The target was a DUF4188 domain-containing protein from Glycomyces.

Target sequence: MAKVRPGRVVVDYGEAVVVFTGGIRINRLWKVGKWVPVLVALRRILRELASDPELGLLDSRFALSGRVVMVVQYWRSGDHLEEYAHSQERLHRGFWKWFNQSVKDNGDVGLWHELYQVPAGAFETSYFNMPPFGLARATKEKEAARTDPDDHGHGHHGHDHHRGAVPDGA

Starting minibinder sequence: MSESEKKLLIAFMKRMYEKLAKTNPKFAERFQQIMEKFESSGDDSVEEFFEFLQSLFPSADDDFDSQLEAFMDLLEELLELLEKA

In silico complex, binder last:
Amino acid sequence: MAKVRPGRVVVDYGEAVVVFTGGIRINRLWKVGKWVPVLVALRRILRELASDPELGLLDSRFALSGRVVMVVQYWRSGDHLEEYAHSQERLHRGFWKWFNQSVKDNGDVGLWHELYQVPAGAFETSYFNMPPFGLARATKEKEAARTDPDDHGHGHHGHDHHRGAVPDGA
Amino acid sequence: MSESEKKLLIAFMKRMYEKLAKTNPKFAERFQQIMEKFESSGDDSVEEFFEFLQSLFPSADDDFDSQLEAFMDLLEELLELLEKA
Repeated sequence: MAKVRPGRVVVDYGEAVVVFTGGIRINRLWKVGKWVPVLVALRRILRELASDPELGLLDSRFALSGRVVMVVQYWRSGDHLEEYAHSQERLHRGFWKWFNQSVKDNGDVGLWHELYQVPAGAFETSYFNMPPFGLARATKEKEAARTDPDDHGHGHHGHDHHRGAVPDGA
Repeated sequence: MSESEKKLLIAFMKRMYEKLAKTNPKFAERFQQIMEKFESSGDDSVEEFFEFLQSLFPSADDDFDSQLEAFMDLLEELLELLEKA
């Protein structure tokens, strides 16, 4: 179990990453024949991805919010994610046919996904008193130097504020 | 909700009750109360069922993954029942 790390951490990761967010909303709870198989399929997919890092998943976090079941995933590339998605469609055609015919069309389960292709350096992170989490966990803790606990950024800076080396509390 | 959907959900709830009664008598008792209310009032108790399921997830990080895995194991058993029906 990951322990909380005191202080502020930022990620200094020099490669691109792809962020996938997606999931389902259970619009009709009594329709267990619709949403239960979808969640079981999601579990199978997450277990397979966790067991084989060569598939390209860097990290995955499962979250529940009311009727929403979602994942946030970090991928090495969009090609890895696309290849994996295509393989799932080929290997599990029966499930996807059932899903399109029985679940998607009748509104019993809502669906979404979002895909973000993030170039190297095109992200900003801050973790304060967090365990390894999010992108920091996905990149296996390629962290910038921690903020010194004694440096709260409140002193008189005495200089013009567009100096490049400005550590801030943001 | 159709009568066939209600019967299926009741069967699912009874299966979950059997699992809970062996390992968590307090949760099983709460679950049985929800099942009885569902049988008598229908759709209104579905939200209470969902709130109970969410209460099975731990408030502390130490137990979250194990309780989530146990919940998913129950869902896989329900899937087997659905496929046999």

All structures and binding effects described here were predicted by computation, not measured.

## Candidate 1: Leu68Ile

Leu68Ile ranked about level with the starting design, which was kept. In the binder's fourth helix, either side chain packed against Phe62 on a target strand, suggesting that this spot tolerated a differently branched hydrocarbon of the same size.

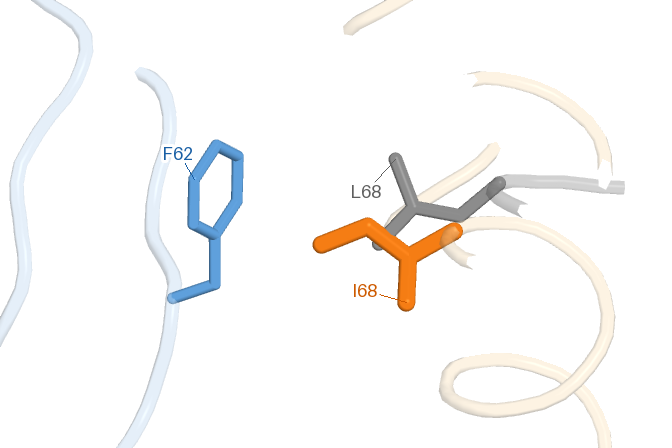
Leu68Ile beside target Phe62, with the old side chain in gray, the new one in orange and target residues in blue. Only one of the repeated predictions is pictured each time, with dashes for its possible hydrogen bonds; the discussion ignores those that don't recur across predictions.

## Candidate 2: Leu9Ile/Glu69Tyr

Leu9Ile/Glu69Tyr ranked lower than the starting design, and no reliable complex was predicted. Binder Leu9, in the first helix, had only grazed target Val32, whereas Glu69, in the fourth, had formed salt bridges with target Arg43 and Arg47. Losing that negative charge was a plausible cause, though neither mutation was tried alone.

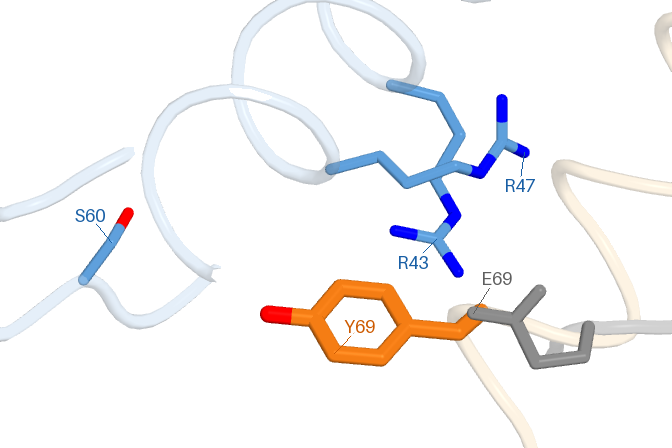
Glu69Tyr with target Arg43, Arg47 and Ser60.

## Candidate 3: Leu68Glu

With Leu68Glu, the design was expected to be a weaker binder than the start. Its placement on the target became uncertain. Unlike isoleucine, glutamate brought a charge to the position facing target Phe62, and burying a carboxylate against that ring was probably unfavorable.

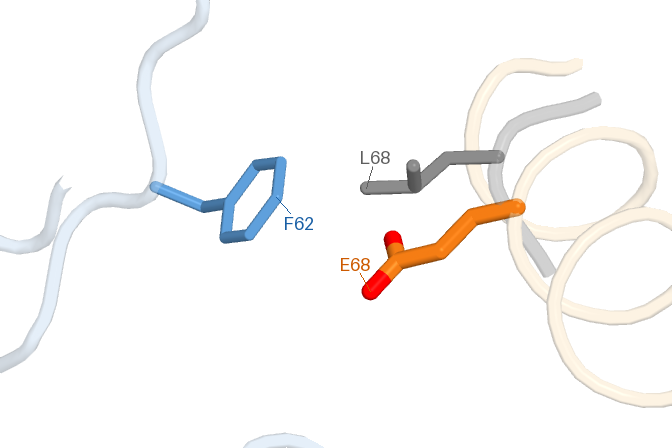
Leu68Glu, overlaid on the earlier design's pose, beside target Phe62.

## Candidate 4: Glu69Thr/Leu75Phe/Leu78Ala

Glu69Thr/Leu75Phe/Leu78Ala also ranked below the start and gave no dependable binding arrangement. Along the binder's fourth helix, threonine removed the charge paired with the target's arginines, phenylalanine added bulk where Leu75 had met target Trp35, Val36 and Leu39, and alanine shortened the side chain covering target Val32 and Val36. Any of these could have hurt.

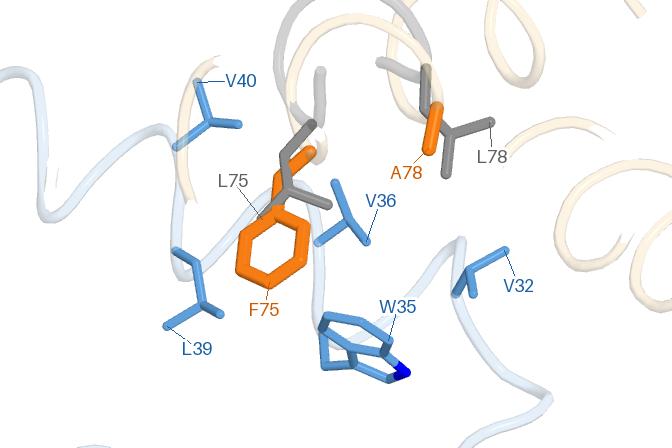
Leu75Phe and Leu78Ala with target Val32, Trp35, Val36, Leu39 and Val40.

## Candidate 5: Ala70Phe/Met72Phe

Ala70Phe/Met72Phe ranked higher than the start and became the best design so far. Both sites lay in the binder's fourth helix, but position 70 made no lasting target contact before or after. Phe72 kept methionine's packing against target Leu39 and Arg43 and also reached target Phe62. A backbone hydrogen bond to that arginine appeared at binder position 72 as one disappeared at 69. The ring may have filled the space between the target's helix and strand better, although its effect was not separated from that of Ala70Phe.

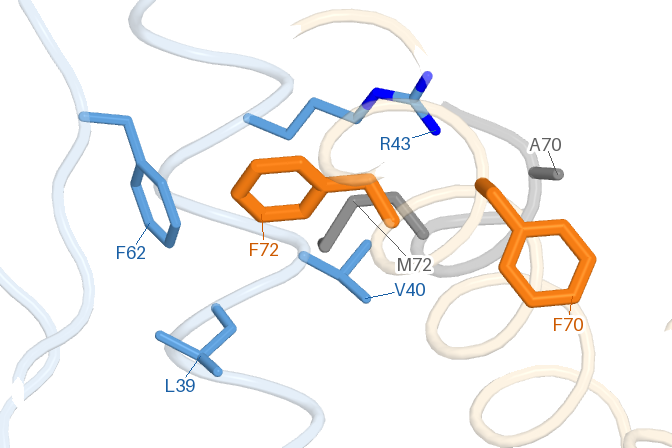
Met72Phe and Ala70Phe with target Leu39, Val40, Arg43 and Phe62.

## Candidate 6: Met1Tyr/Arg30Gln

Met1Tyr/Arg30Gln left the ranking essentially unchanged, so candidate 5 stayed. At the binder's N-terminus, tyrosine rested on target Trp30 as methionine had, while position 30 in the binder's second helix had no persistent target contact. Binder Leu9 and Phe49 picked up contacts with target Leu29, without evident benefit.

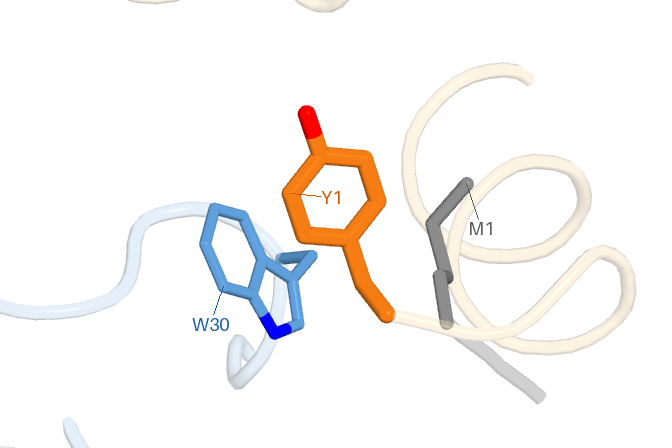
Met1Tyr beside target Trp30.

## Candidate 7: Phe12Tyr/Glu69Asp

A weaker binder than candidate 5 was expected from Phe12Tyr/Glu69Asp. Binder position 12, in the first helix, had no consistent target contact with either ring. Asp69 kept the salt bridge to target Arg43 but lost the one to Arg47, and binder Phe72 lost its backbone hydrogen bond. Side-chain reach may therefore have mattered alongside charge, though the added hydroxyl at 12 could also have contributed.

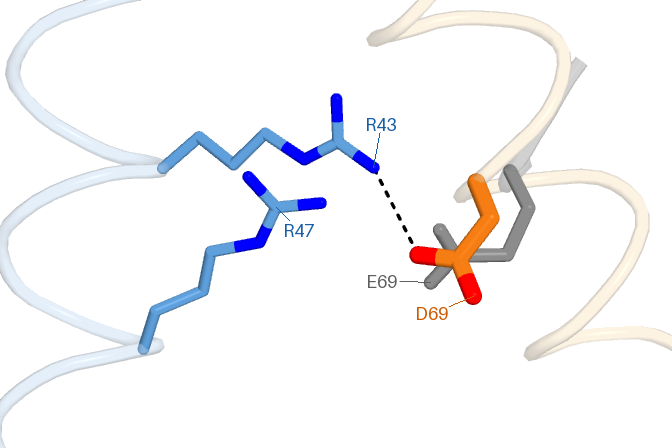
Glu69Asp with target Arg43 and Arg47.

## Candidate 8: Glu5Asp/Gln33Lys

Glu5Asp/Gln33Lys ranked about the same as candidate 5 and was not carried forward. In the binder's first helix, Asp5 preserved the salt bridge to target Lys31 and packed against that lysine and Trp30, so this target loop seemed to accept either acid. Binder position 33, in the second helix, had no regular target partner before or after.

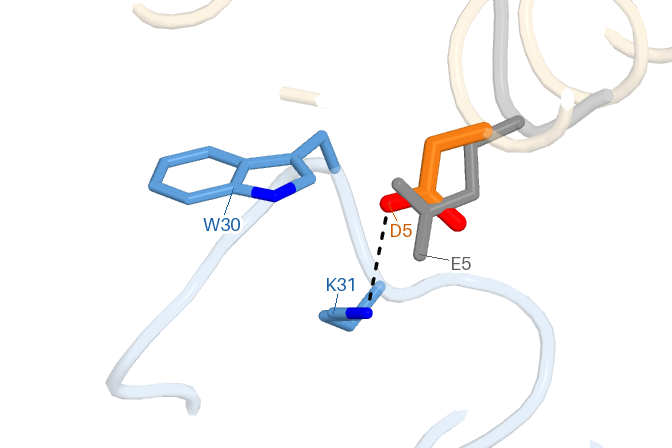
Glu5Asp with target Trp30 and Lys31.

## Candidate 9: Phe50Ile/Asp73Ser/Leu75Met

Phe50Ile/Asp73Ser/Leu75Met ranked lower than candidate 5, with no trustworthy model of the complex. Phe50, in the binder's third helix, had packed against target Leu29 and Trp35, and Asp73 had formed a salt bridge with target Arg43. The mutations removed that ring and that charge and put a more flexible side chain at the hydrophobic site of binder Leu75, leaving the cause unresolved.

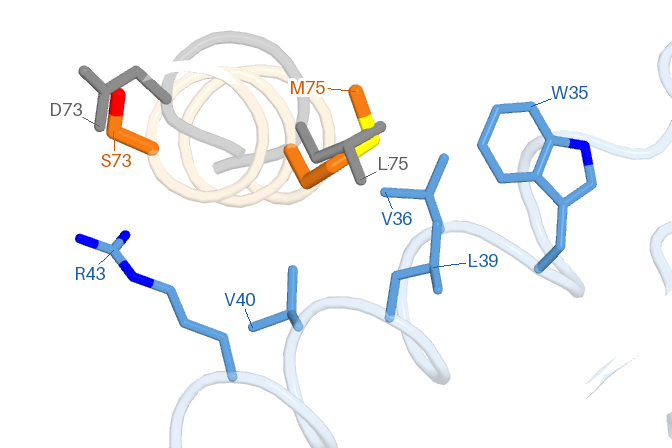
Leu75Met and Asp73Ser with target Trp35, Val36, Leu39, Val40 and Arg43.

## Candidate 10: Phe50Val/Leu79Ile

Phe50Val/Leu79Ile was expected to bind more weakly than candidate 5. It too could not be placed reliably on the target. Binder Leu79, late in the fourth helix, had covered target Pro37 and Val40, and isoleucine preserved its size and hydrophobicity. Losing the ring at binder position 50 was the larger chemical change and perhaps the costlier one.

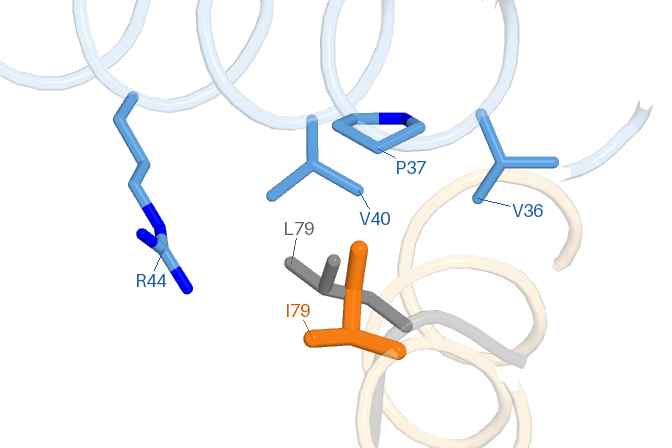
Leu79Ile with target Val36, Pro37, Val40 and Arg44.

## Candidate 11: Pro58Thr

Pro58Thr ranked higher than candidate 5 and took over as the best design so far. Neither residue at this site in the binder's third helix stayed in contact with the target. Elsewhere, binder Glu76 gained a salt bridge with target Arg44 and stopped packing against Arg43, but the same shift had brought no gain in candidate 8. The contacts thus left the result unexplained, although replacing proline may have eased backbone strain.

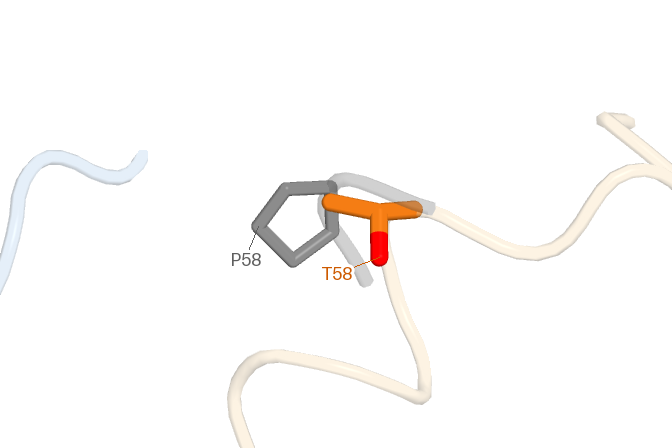
Pro58Thr, with no target residue near enough to be drawn.

## Candidate 12: Phe50Val/Leu68Lys

Relative to candidate 11, Phe50Val/Leu68Lys ranked lower. Binder Val50 still touched target Gly66 and Arg67 but no longer reached Leu29, which binder Phe49 now contacted. Lys68 still packed against target Phe62, though it brought a charge to a site that seemed to prefer hydrocarbon. Both mutations echoed earlier losses, and either could have been responsible.

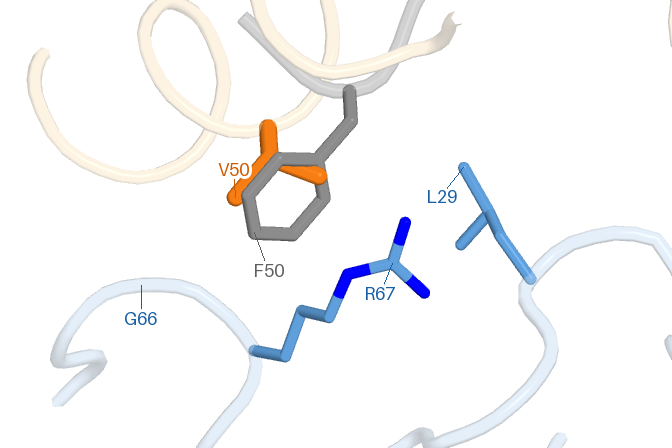
Phe50Val with target Leu29, Gly66 and Arg67.

## Candidate 13: Gln33Lys/Leu78Phe

Gln33Lys/Leu78Phe was expected to be a stronger binder than candidate 11 and replaced it. Binder Lys33 again had no stable target contact, while Phe78 covered target Val32 and Val36 as leucine had. Binder Phe49 gained packing against target Leu29, and Glu76 gained a salt bridge with target Arg47. A broader ring may have suited the two valines, but Leu78Phe was never tried alone.

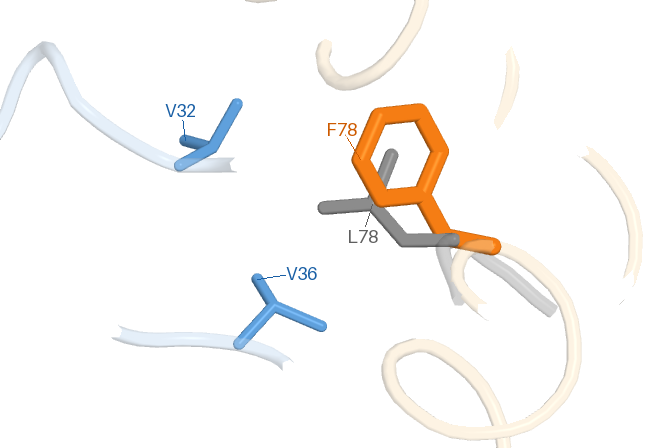
Leu78Phe with target Val32 and Val36.

## Candidate 14: Met1Tyr

On its own, Met1Tyr ranked lower than candidate 13. Both side chains packed against target Trp30, so the contacts offered no explanation. Candidate 6 had carried this mutation with little net effect, but alongside Arg30Gln and in an earlier design.

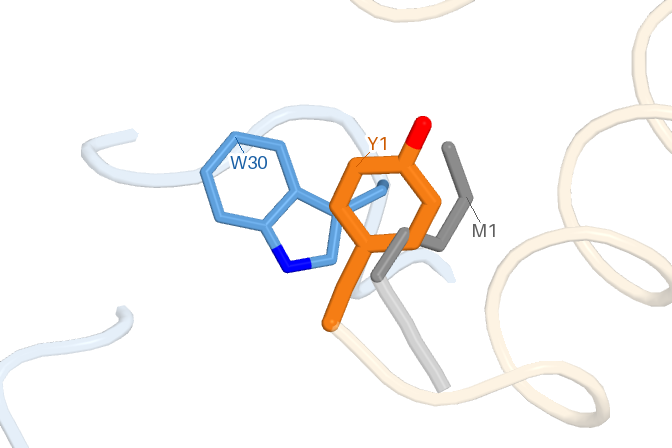
Met1Tyr next to target Trp30.

## Candidate 15: Ser45Ala

Ser45Ala made no appreciable difference to the ranking, and candidate 13 remained the best design so far. This binder loop position held no target contact with either residue, so the hydroxyl appeared dispensable.

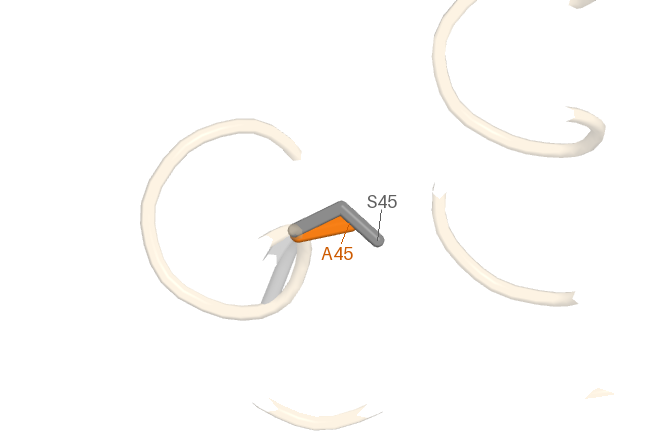
Ser45Ala, with no target residue close enough to show.

## Candidate 16: Gly42Asp/Asp62Tyr/Leu79Val

Gly42Asp/Asp62Tyr/Leu79Val ranked above candidate 13 and was carried forward. Binder loop positions 42 and 62 made no sustained target contacts before or after. Val79 kept leucine's packing against target Pro37 and Val40 and added Val36, while binder Phe12 lost contact with target Trp35. The shorter side chain may have fitted more snugly against the target helix, but the loop mutations could also have helped indirectly.

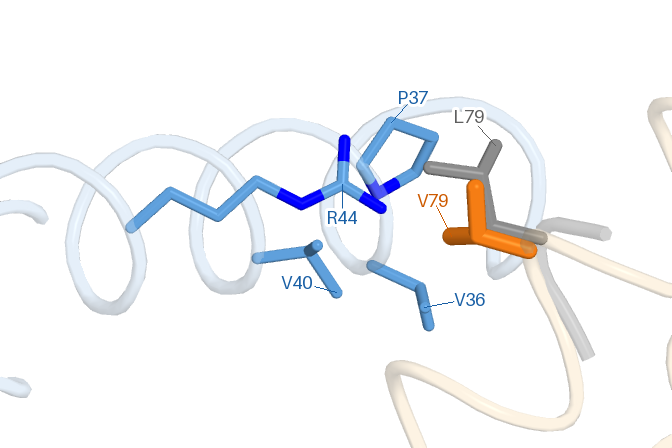
Leu79Val with target Val36, Pro37, Val40 and Arg44.

## Candidate 17: Leu53Pro/Glu69Lys

Leu53Pro/Glu69Lys was expected to be a far weaker binder than candidate 16. Binder position 53 lost its faint contact with target Leu29. Lys69 only brushed target Arg43, where glutamate had formed a salt bridge, and binder Phe72 lost its backbone hydrogen bond to that arginine. Charge repulsion and a proline disrupting the binder's third helix were both plausible causes.

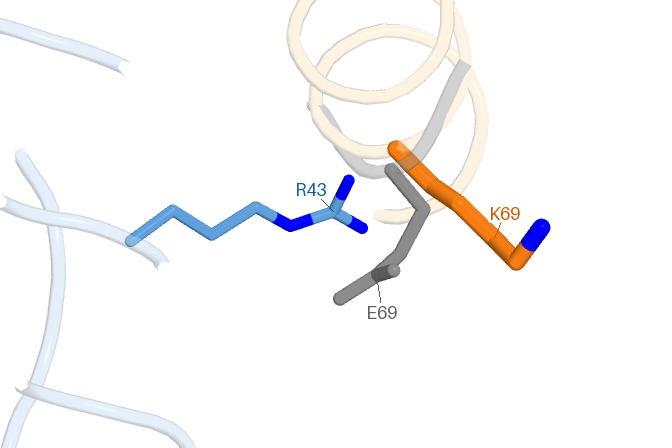
Glu69Lys beside target Arg43.

## The resulting design

Candidate 16 was the best overall, ranking far higher than the start, with a confidently predicted interface. It carried Gln33Lys/Gly42Asp/Pro58Thr/Asp62Tyr/Ala70Phe/Met72Phe/Leu78Phe/Leu79Val.

Final sequence: MSESEKKLLIAFMKRMYEKLAKTNPKFAERFQKIMEKFESSDDDSVEEFFEFLQSLFTSADYDFDSQLEFFFDLLEEFVELLEKA

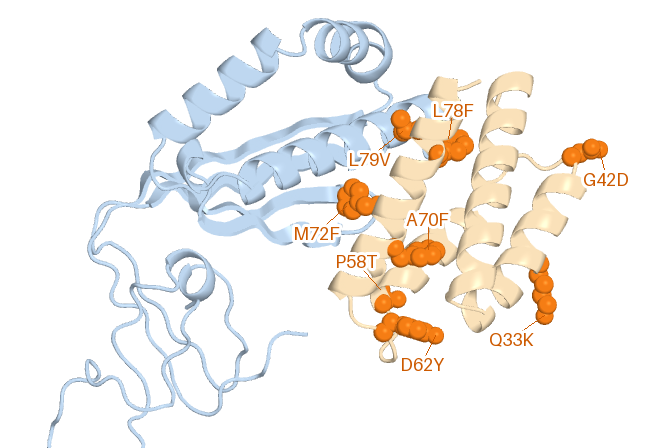
The whole final complex, with the target in pale blue, the binder in pale orange and side chains that differ from the start as orange spheres.

## What the predictions favored

The predictions favored a hydrophobic face on the binder's fourth helix, laid along the target's helical stretch from Val32 to Val40. Binder Phe71, Leu75, Phe78 and Val79 covered that surface, Phe72 spanned target Leu39, Arg43 and Phe62, and leucine or isoleucine at binder position 68 suited the same target phenylalanine. Beside this face, acidic binder residues Glu69, Asp73 and Glu76 converged on target Arg43, with Glu76 also reaching Arg47.

At the edges, binder Phe49 and Phe50 met target Leu29, Phe57 and Phe64 met target Leu64, and Met1 and an acid at position 5 engaged target Trp30 and Lys31.

The predictions argued against charge at binder position 68. Every candidate that replaced Glu69 or Leu75, or shrank Phe50, also ranked lower, as did those with alanine at 78, serine at 73 or proline at 53, though all of these carried other mutations. Positions away from the target still mattered, since Pro58Thr alone raised the ranking.